Side-chain swaps in a minibinder against a YtkA-like domain

The target is a YtkA-like domain-containing protein from Bacillaceae: MGGNIMRKLTNMIMTSFLFFFVSACQSPSSHHEHMKGQEEFLDVSVKLNPKEIEAGVSFSIQLHITQMDNDINHADDVRIDVWKDGEESEKETYEATYDGKGMYVVDLMLEESGSYKVMYHVTAKEQHVMNEVPLTVQEGN

The starting design is a 79-residue minibinder: MEEKVEELIAALGSDNESVSQFLQFMPVEETVELFIRVIKKYRENSKSPVFQNAVKWLKWYVDYFPEFRELAEDVLAEV

A model of the two together, with the target as the first chain:
């Protein structure tokens, strides 16, 4: 009864891809850049000002872009798309303005209340960060 | 490689943050090709969240990187 335990062991020994990668052994005493991945991830924090958005009232979408808690002051591209739920074909694109201290800001006003989506696009530090966040617009007074 | 396809499928079945993190360091052309592979793999399961999300993400990518739109046009024409 040949169990398939050998396949499991083979997979653990199949570090040959890592060996090809570590076959960048042109400097095996090397700098070990392999530990930088998590620490190099950009962090994008999205906030609204004000927190409660009303139809017909101007507000800002603020992206704080950091790497290891250090502000990213020179992002290559920061844009957002905004659309009402179910109306993505009607999306509007805004380029963010750098406001210092790693802050990238879009000022806008939405005329209709309802549920919206915001898709942000950040290119910086050779990374592309794209994600979608919900936005709720309350009825105006 | 199929390993990347399976990792992307898992992320597409999880949440947008997982997809974003998986793609964050990946070359755009490779990303577009991976989404095409997922869409083709799920062609018979078009109601699956994996399929729907893959189509959504591919459209977002070729809108943002229009130089890769031609690569995706045949697949997107079918959806």
């Amino acid at each position: 009864m040949g169990g398939n335990i050998m396949r499991k062991l083979t997979n653990m020994i199949m570090t040959s891809f890592l060996f090809f990668f570590v076959s960048a052994c042109q400097s095996p005493s090397s700098h070990h850049e392999h530990m930088k991945g998590q620490e190099e991830f950009l962090d994008v924090s999205v906030k609204l000002n004000p927190k409660e958005i009303e139809a017909g009232v101007s507000f800002s979408i603020q992206l704080h872009i950091t790497q290891m808690d250090n502000d990213i002051n020179h992002a290559d591209d920061v844009r957002i798309d905004v659309w009402k739920d179910g109306e993505e074909s009607e999306k509007e694109t805004y380029e963010a303005t750098y406001d210092g201290k790693g802050m990238y800001v879009v000022d806008l006003m939405l005329e209709e209340s309802g549920s919206y989506k915001v898709m942000y696009h950040v290119t910086a530090k050779e990374q592309h960060v794209m994600n979608e966040v919900p936005l709720t617009v309350q009825e105006g007074n | 490689m199929e390993e990347k396809v399976e990792e992307l499928i898992a992320a597409l079945g999880s949440d947008n943050e997982s997809v974003s993190q998986f793609l964050q360091f990946m070359p755009v052309e490779e990303t577009v090709e991976l989404f095409i592979r997922v869409i083709k793999k799920y062609r018979e399961n078009s109601k699956s969240p994996v399929f729907q999300n893959a189509v959504k993400w591919l459209k977002w990518y070729v809108d943002y990187f229009p130089e890769f739109r031609e690569l995706a046009e045949d697949v997107l024409a079918e959806v």

The site lies mostly on the target's strands and nearby loops, where hydrophobic F41, M119 and M130 sit among polar and charged residues. The binder meets it chiefly with helices 2 and 4. All structures and effects on binding here are computed rather than measured, and reflect how a structure prediction model judges the interface. Each step is made on the best design so far, called the reference.

1. Q: Binder Y64, in helix 4, hydrogen-bonds to target D77 and T123 and rests against R79 and H121. What's the binding verdict on Y64Q?

A: Unfavorable: weaker predicted binding. The variant cannot be placed reliably on the target. Glutamine can still form hydrogen bonds, so the likely loss is the reach and flat surface of the tyrosine ring.

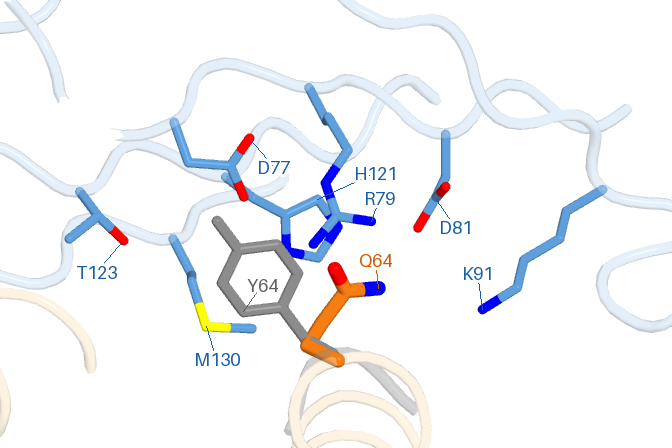
Y64Q laid onto the reference pose near target D77, R79, H121 and T123, with the old side chain gray, the new one orange and target residues blue. Here and below, any dashes link polar atoms that lie close in one sampled model; the description keeps to bonds found in a majority of the models.

2. Q: Binder F65, in a loop, leans on target H128. Where does F65D stand relative to the reference?

A: Behind it in predicted binding, with no dependable bound arrangement. A small, charged aspartate is probably a poor substitute for a nonpolar ring against the histidine.

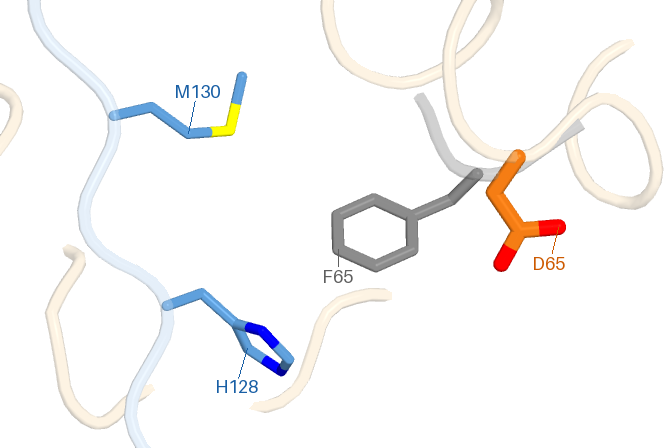
F65D laid onto the reference pose, beside target H128 and M130.

3. Q: Binder Q24, in helix 2, nestles against target F41, Q127 and V129, hydrogen-bonds to Q127 and the L42 backbone, and pairs backbone to backbone with H128. Does Q24I cost anything in binding?

A: Yes, predicted binding drops, and the pose becomes uncertain. Isoleucine's branched, nonpolar side chain cannot form hydrogen bonds, which this spot seems to need.

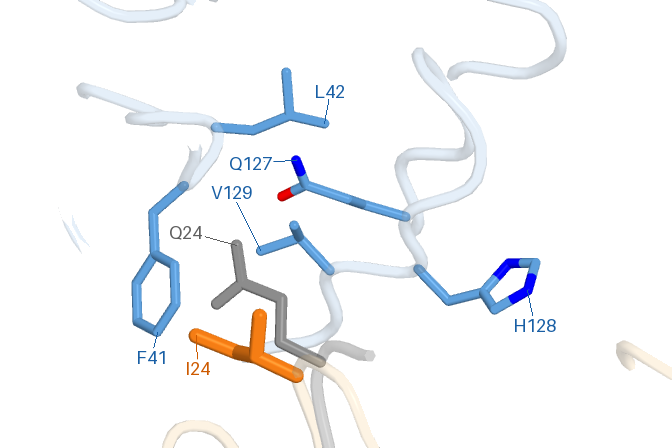
Q24I among target F41, L42, Q127, H128 and V129.

4. Q: Binder E17, in helix 2, hydrogen-bonds to target N131, while binder F65 touches target H128. What would you anticipate from E17V with F65V?

A: A predicted decline, without a trustworthy pose. The valines remove a polar group and an aromatic ring, and either loss could be responsible.

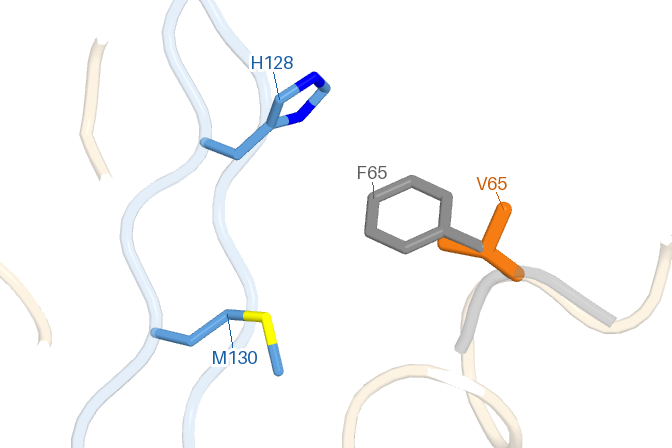
F65V laid onto the reference pose, near target H128 and M130.

5. Q: Binder Q24 hydrogen-bonds to target L42 and Q127, and binder Y64 to target D77 and T123. What's the verdict on Q24E with Y64L?

A: Unfavorable: binding is expected to weaken. The model settles on no clear placement. Both side chains lose their hydrogen-bond donors, a plausible cause, though the two effects cannot be separated.

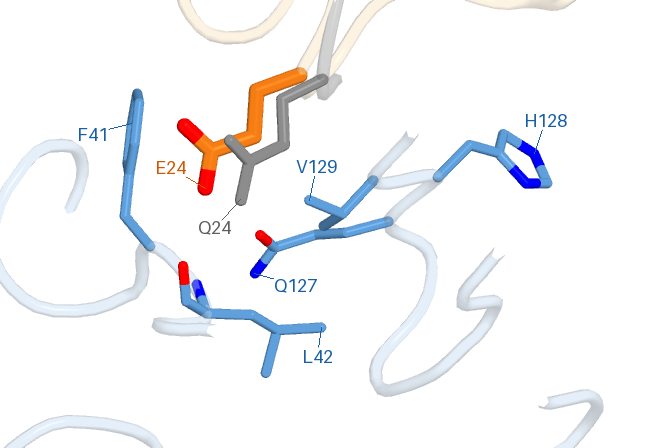
Q24E laid onto the reference pose, among target F41, L42 and Q127.

6. Q: Binder S20, in helix 2, hydrogen-bonds to the backbone of target M130. Where does S20H stand?

A: Behind the reference in the prediction, so the starting design remains in place. The variant's pose is unreliable. Serine can tuck close to a strand's backbone, where a histidine ring may not fit.

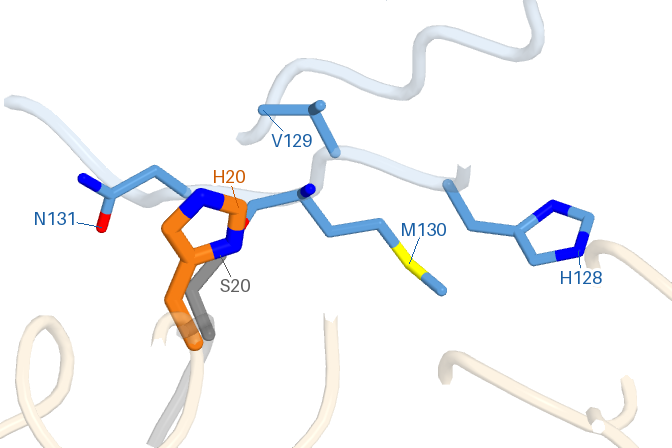
S20H beside target H128, V129, M130 and N131.

7. Q: Binder W60, in helix 4, hydrogen-bonds to target E88 and lies against M119 and E132. Does W60H cost anything?

A: No, it brings a large gain in predicted binding and is carried forward. H60 hydrogen-bonds to target D81 and E88 and contacts W83, E88, K91, M119 and M130. Binder S20, K56 and Y64 also gain packing, although Y64 gives up a hydrogen bond to target D77. A compact ring with two nitrogens probably suits this partly acidic patch better than a bulky indole with one.

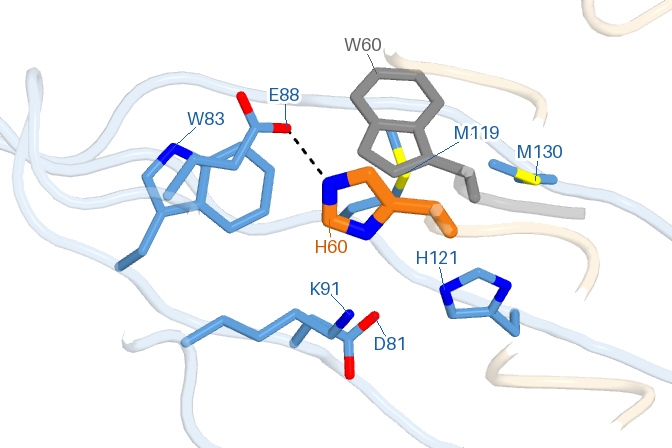
W60H surrounded by target D81, W83, E88, K91 and M119.

8. Q: Binder Q24 hydrogen-bonds to target Q127, and binder Y61, in helix 4, sits on target M130. What would you anticipate from Q24E with Y61F?

A: A decline in modelled binding. F61 still meets the methionine, and E24 keeps the old contacts except the hydrogen bond to target Q127. That points toward the lost amide, though Y61F may contribute.

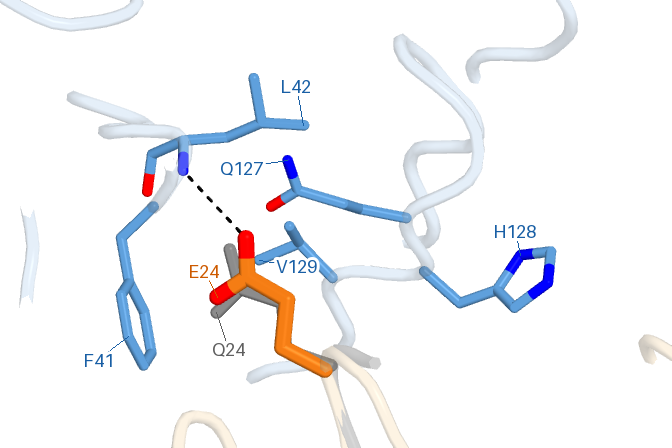
Q24E with target F41, L42, Q127, H128 and V129.

9. Q: Binder Q24 links two stretches of the target, F41 to L42 and Q127 to V129. What's the verdict on Q24G?

A: Strongly unfavorable: much weaker predicted binding, and no reliable placement. Glycine removes the side chain that spans those stretches and may also loosen helix 2.

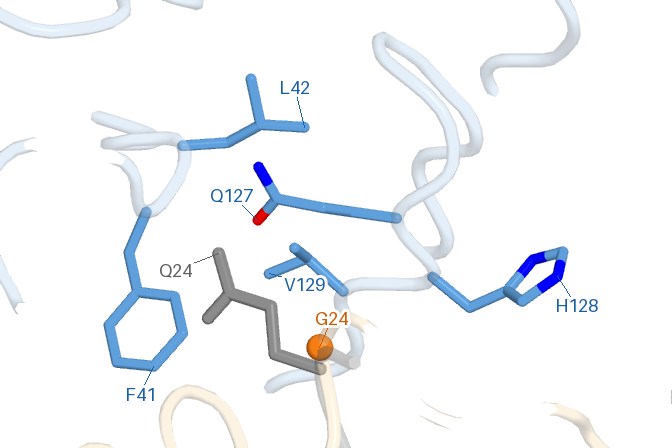
Q24G near target F41, L42, Q127 and V129.

10. Q: Binder F25, in a loop, rests on target F41 and Q127. Binder K56, in helix 4, touches target E88 and forms a salt bridge with E132. Where does F25Y with K56R stand?

A: Far behind the reference in predicted binding. Both positions keep their contacts, while Y25 adds a hydrogen bond to target Q127 and R56 a salt bridge to target E88. The contacts do not explain the drop, a reminder that extra bonds need not make a better design.

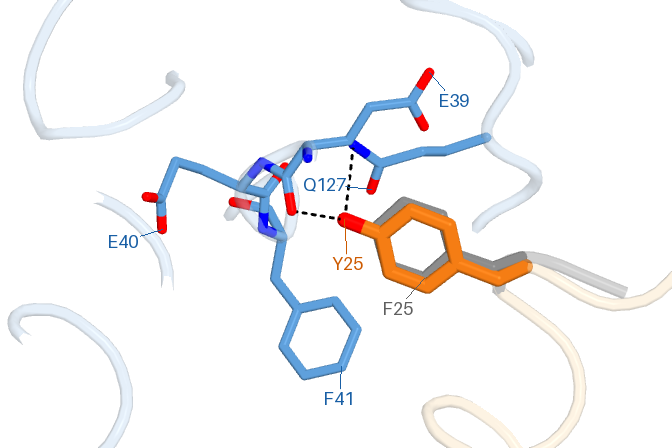
F25Y beside target E39, E40, F41 and Q127.

11. Q: Binder L23, in helix 2, only grazes target H128 and M130. Does L23S cost anything?

A: Yes, some predicted binding is lost. S23 just brushes target H128, and binder Y64 trades a hydrogen bond to the target's T123 backbone for one to D77. Leucine may support the binder's own packing in a way that small, polar serine cannot.

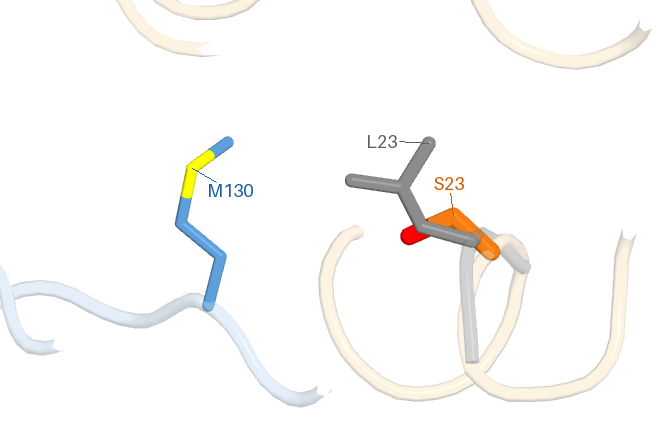
L23S near target M130.

12. Q: Binder D63, in helix 4, forms a salt bridge with target K91. What would you anticipate from D63E?

A: A steep predicted decline. The bridge survives, but binder Y64 loses backbone-mediated hydrogen bonds with target R79 and T123 while gaining a bond to D77. The longer acid may nudge helix 4, although these shifts hardly account for so large a drop.

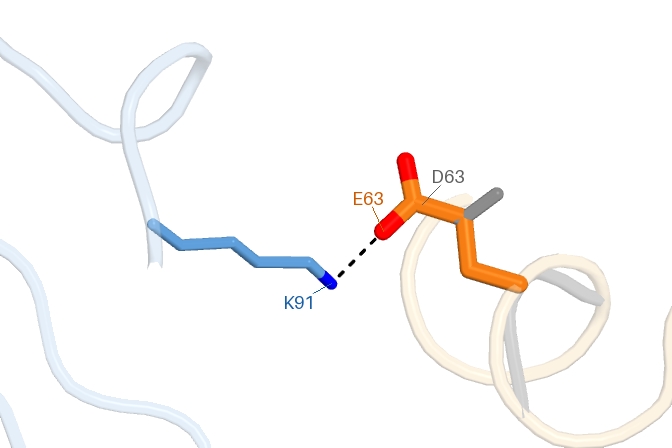
D63E and target K91, with the old binder laid onto the new pose.

13. Q: Binder Y64 lies against target D77, R79 and H121 and hydrogen-bonds with D77, R79 and T123, largely through backbone atoms. What's the verdict on Y64R?

A: Strongly unfavorable: far weaker computed binding, with an uncertain pose. Like glutamine and leucine, arginine lacks the ring that seems to fit here, and it may also be repelled by target R79.

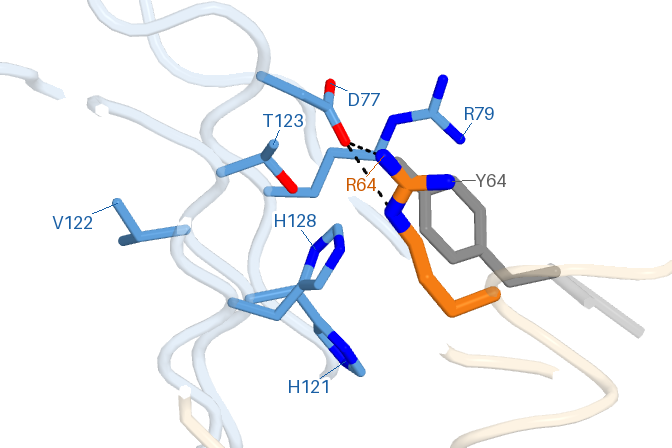
Y64R among target D77, R79, H121 and T123.

14. Q: Binder D63 pairs its negative charge with target K91. Where does D63N stand?

A: Far behind the reference in the prediction. N63 makes no lasting contact with the target. Binder K56 and H60 lose their packing against target E88, and binder Y64 loses packing on target D77 while gaining it on M130. Together with D63E, this suggests that both charge and length matter.

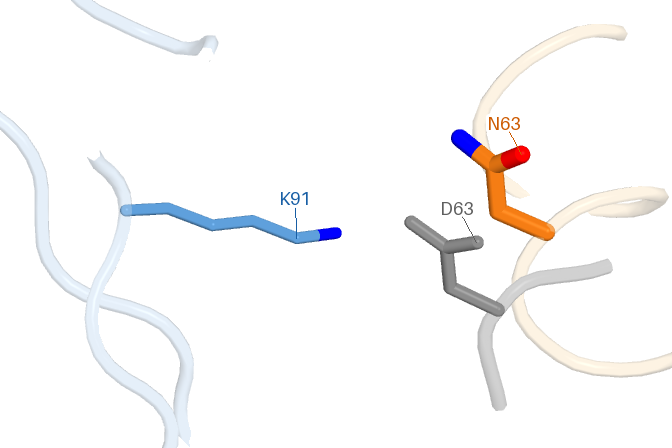
D63N near target K91.

15. Q: Binder E17 hydrogen-bonds to target N131, and binder Y61 presses on target M130. Does E17R with Y61T cost anything?

A: Yes, a great deal of predicted binding. Each new side chain scarcely reaches its partner, and binder H60 also loses contact with target M130. The charge reversal, the thinner cover over the methionine, or both could be responsible.

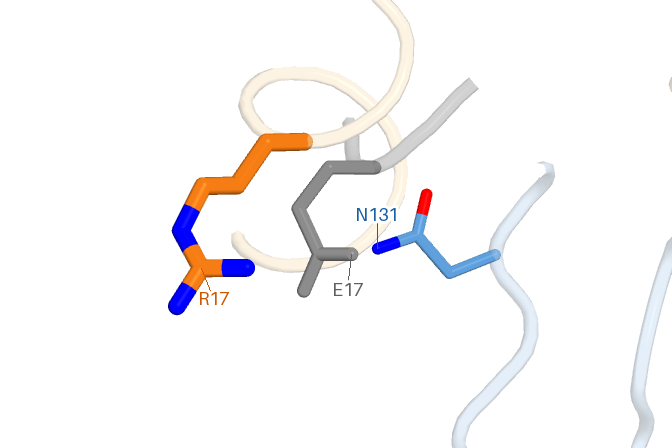
E17R near target N131.

16. Q: Binder Q21, in helix 2, lies against target F41. What would you anticipate from Q21R?

A: A predicted improvement, and the swap joins the reference. R21 keeps the contact with target F41 and adds a hydrogen bond to the L42 backbone and a salt bridge with D43. Binder Y64 rearranges its hydrogen bonds as well. Arginine likely works because its long stem packs while its charged tip reaches the acid.

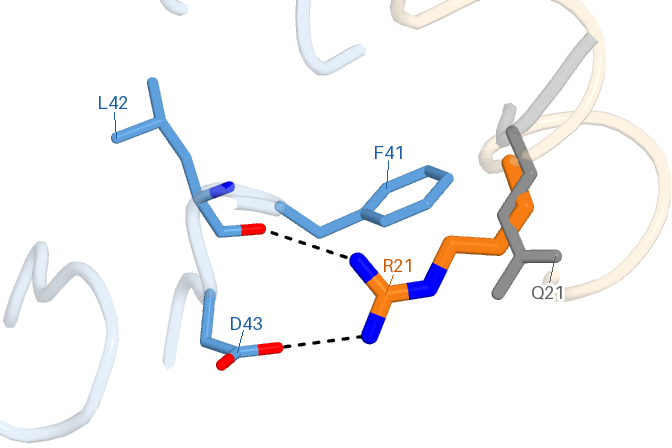
Q21R with target F41, L42 and D43.

17. Q: Binder V28, in helix 3, now only skims target H128, and binder W57, in helix 4, rests on target M130. What's the verdict on V28P with W57L?

A: Favorable: stronger predicted binding, so both swaps are kept. P28 settles against the histidine and L57 still covers the methionine. Binder H60 bonds to target D81 but leaves M130, and binder Y64 regains its backbone-mediated bonds with target R79 and T123 at the expense of one to D77. The pair may let the binder seat more closely, but neither swap can be credited alone.

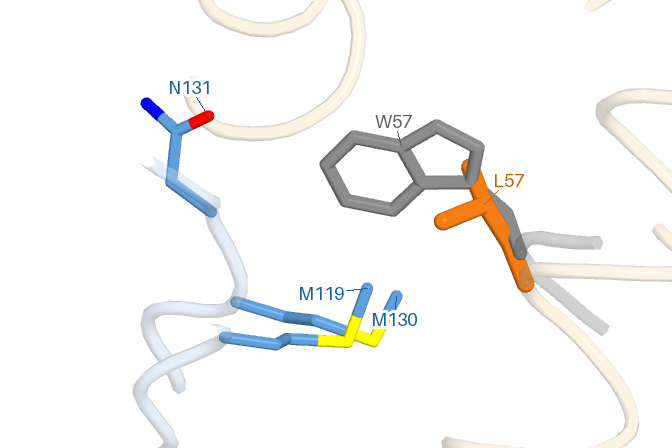
W57L beside target M119, M130 and N131.

18. Q: Binder M26, in a loop, makes only glancing contact with target H128, while binder L57 sits on target M130. Where does M26F with L57I stand?

A: Behind the reference in predicted binding, so neither is kept. Both positions touch the target much as before, and binder H60 regains target M130. However, H60 loses its bond to target D81, and binder Q24 and K56 lose packing on target Q127 and W83, respectively. Either change in shape might disturb the wider fit.

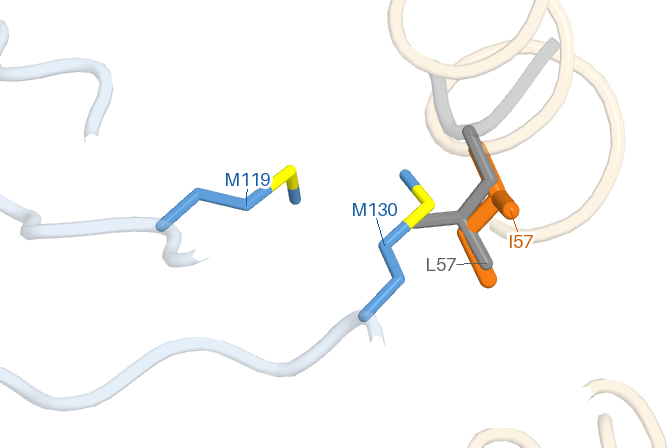
L57I beside target M119 and M130.

The best design overall carries Q21R, V28P, W57L and W60H. It is predicted to bind far better than the start, with a confidently modelled interface.

Its sequence is: MEEKVEELIAALGSDNESVSRFLQFMPPEETVELFIRVIKKYRENSKSPVFQNAVKLLKHYVDYFPEFRELAEDVLAEV

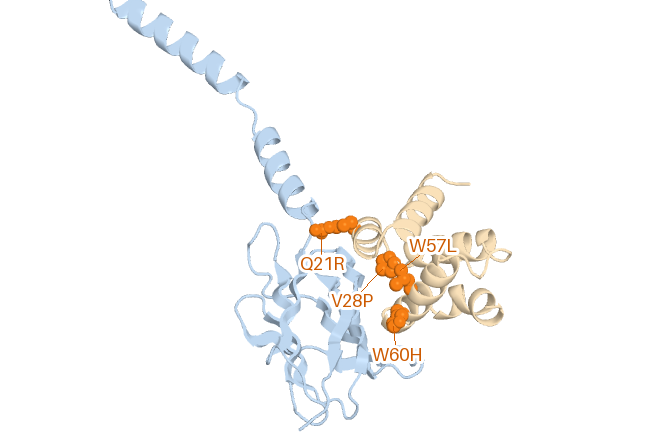
The final complex, with the target pale blue, the binder pale orange and the side chains that differ from the start as orange spheres.

What does this target want from a binder? On helix 4, the predictions favor histidine at 60, the source of the largest gain, facing target D81 and E88. They also favor aspartate at 63 for target K91, and tyrosine at 64 against target R79, H121 and T123. On helix 2, they favor a small serine at 20, arginine at 21 reaching target D43, and glutamine at 24 between target L42 and Q127.

Binder F35, L57 and Y61 give target M130 a hydrophobic cover, while binder P28 and F65 meet target H128. Binder E17, F25 and K56 add contacts with target N131, F41 and E132, respectively, though these positions are varied only in paired swaps.

The predictions argue against removing the rings at binder positions 64 and 65, adding bulk at 20, replacing the amide at 24 or putting serine at 23. Even conservative swaps deserve caution, since D63E, D63N and the pair F25Y with K56R all sharply reduce predicted binding.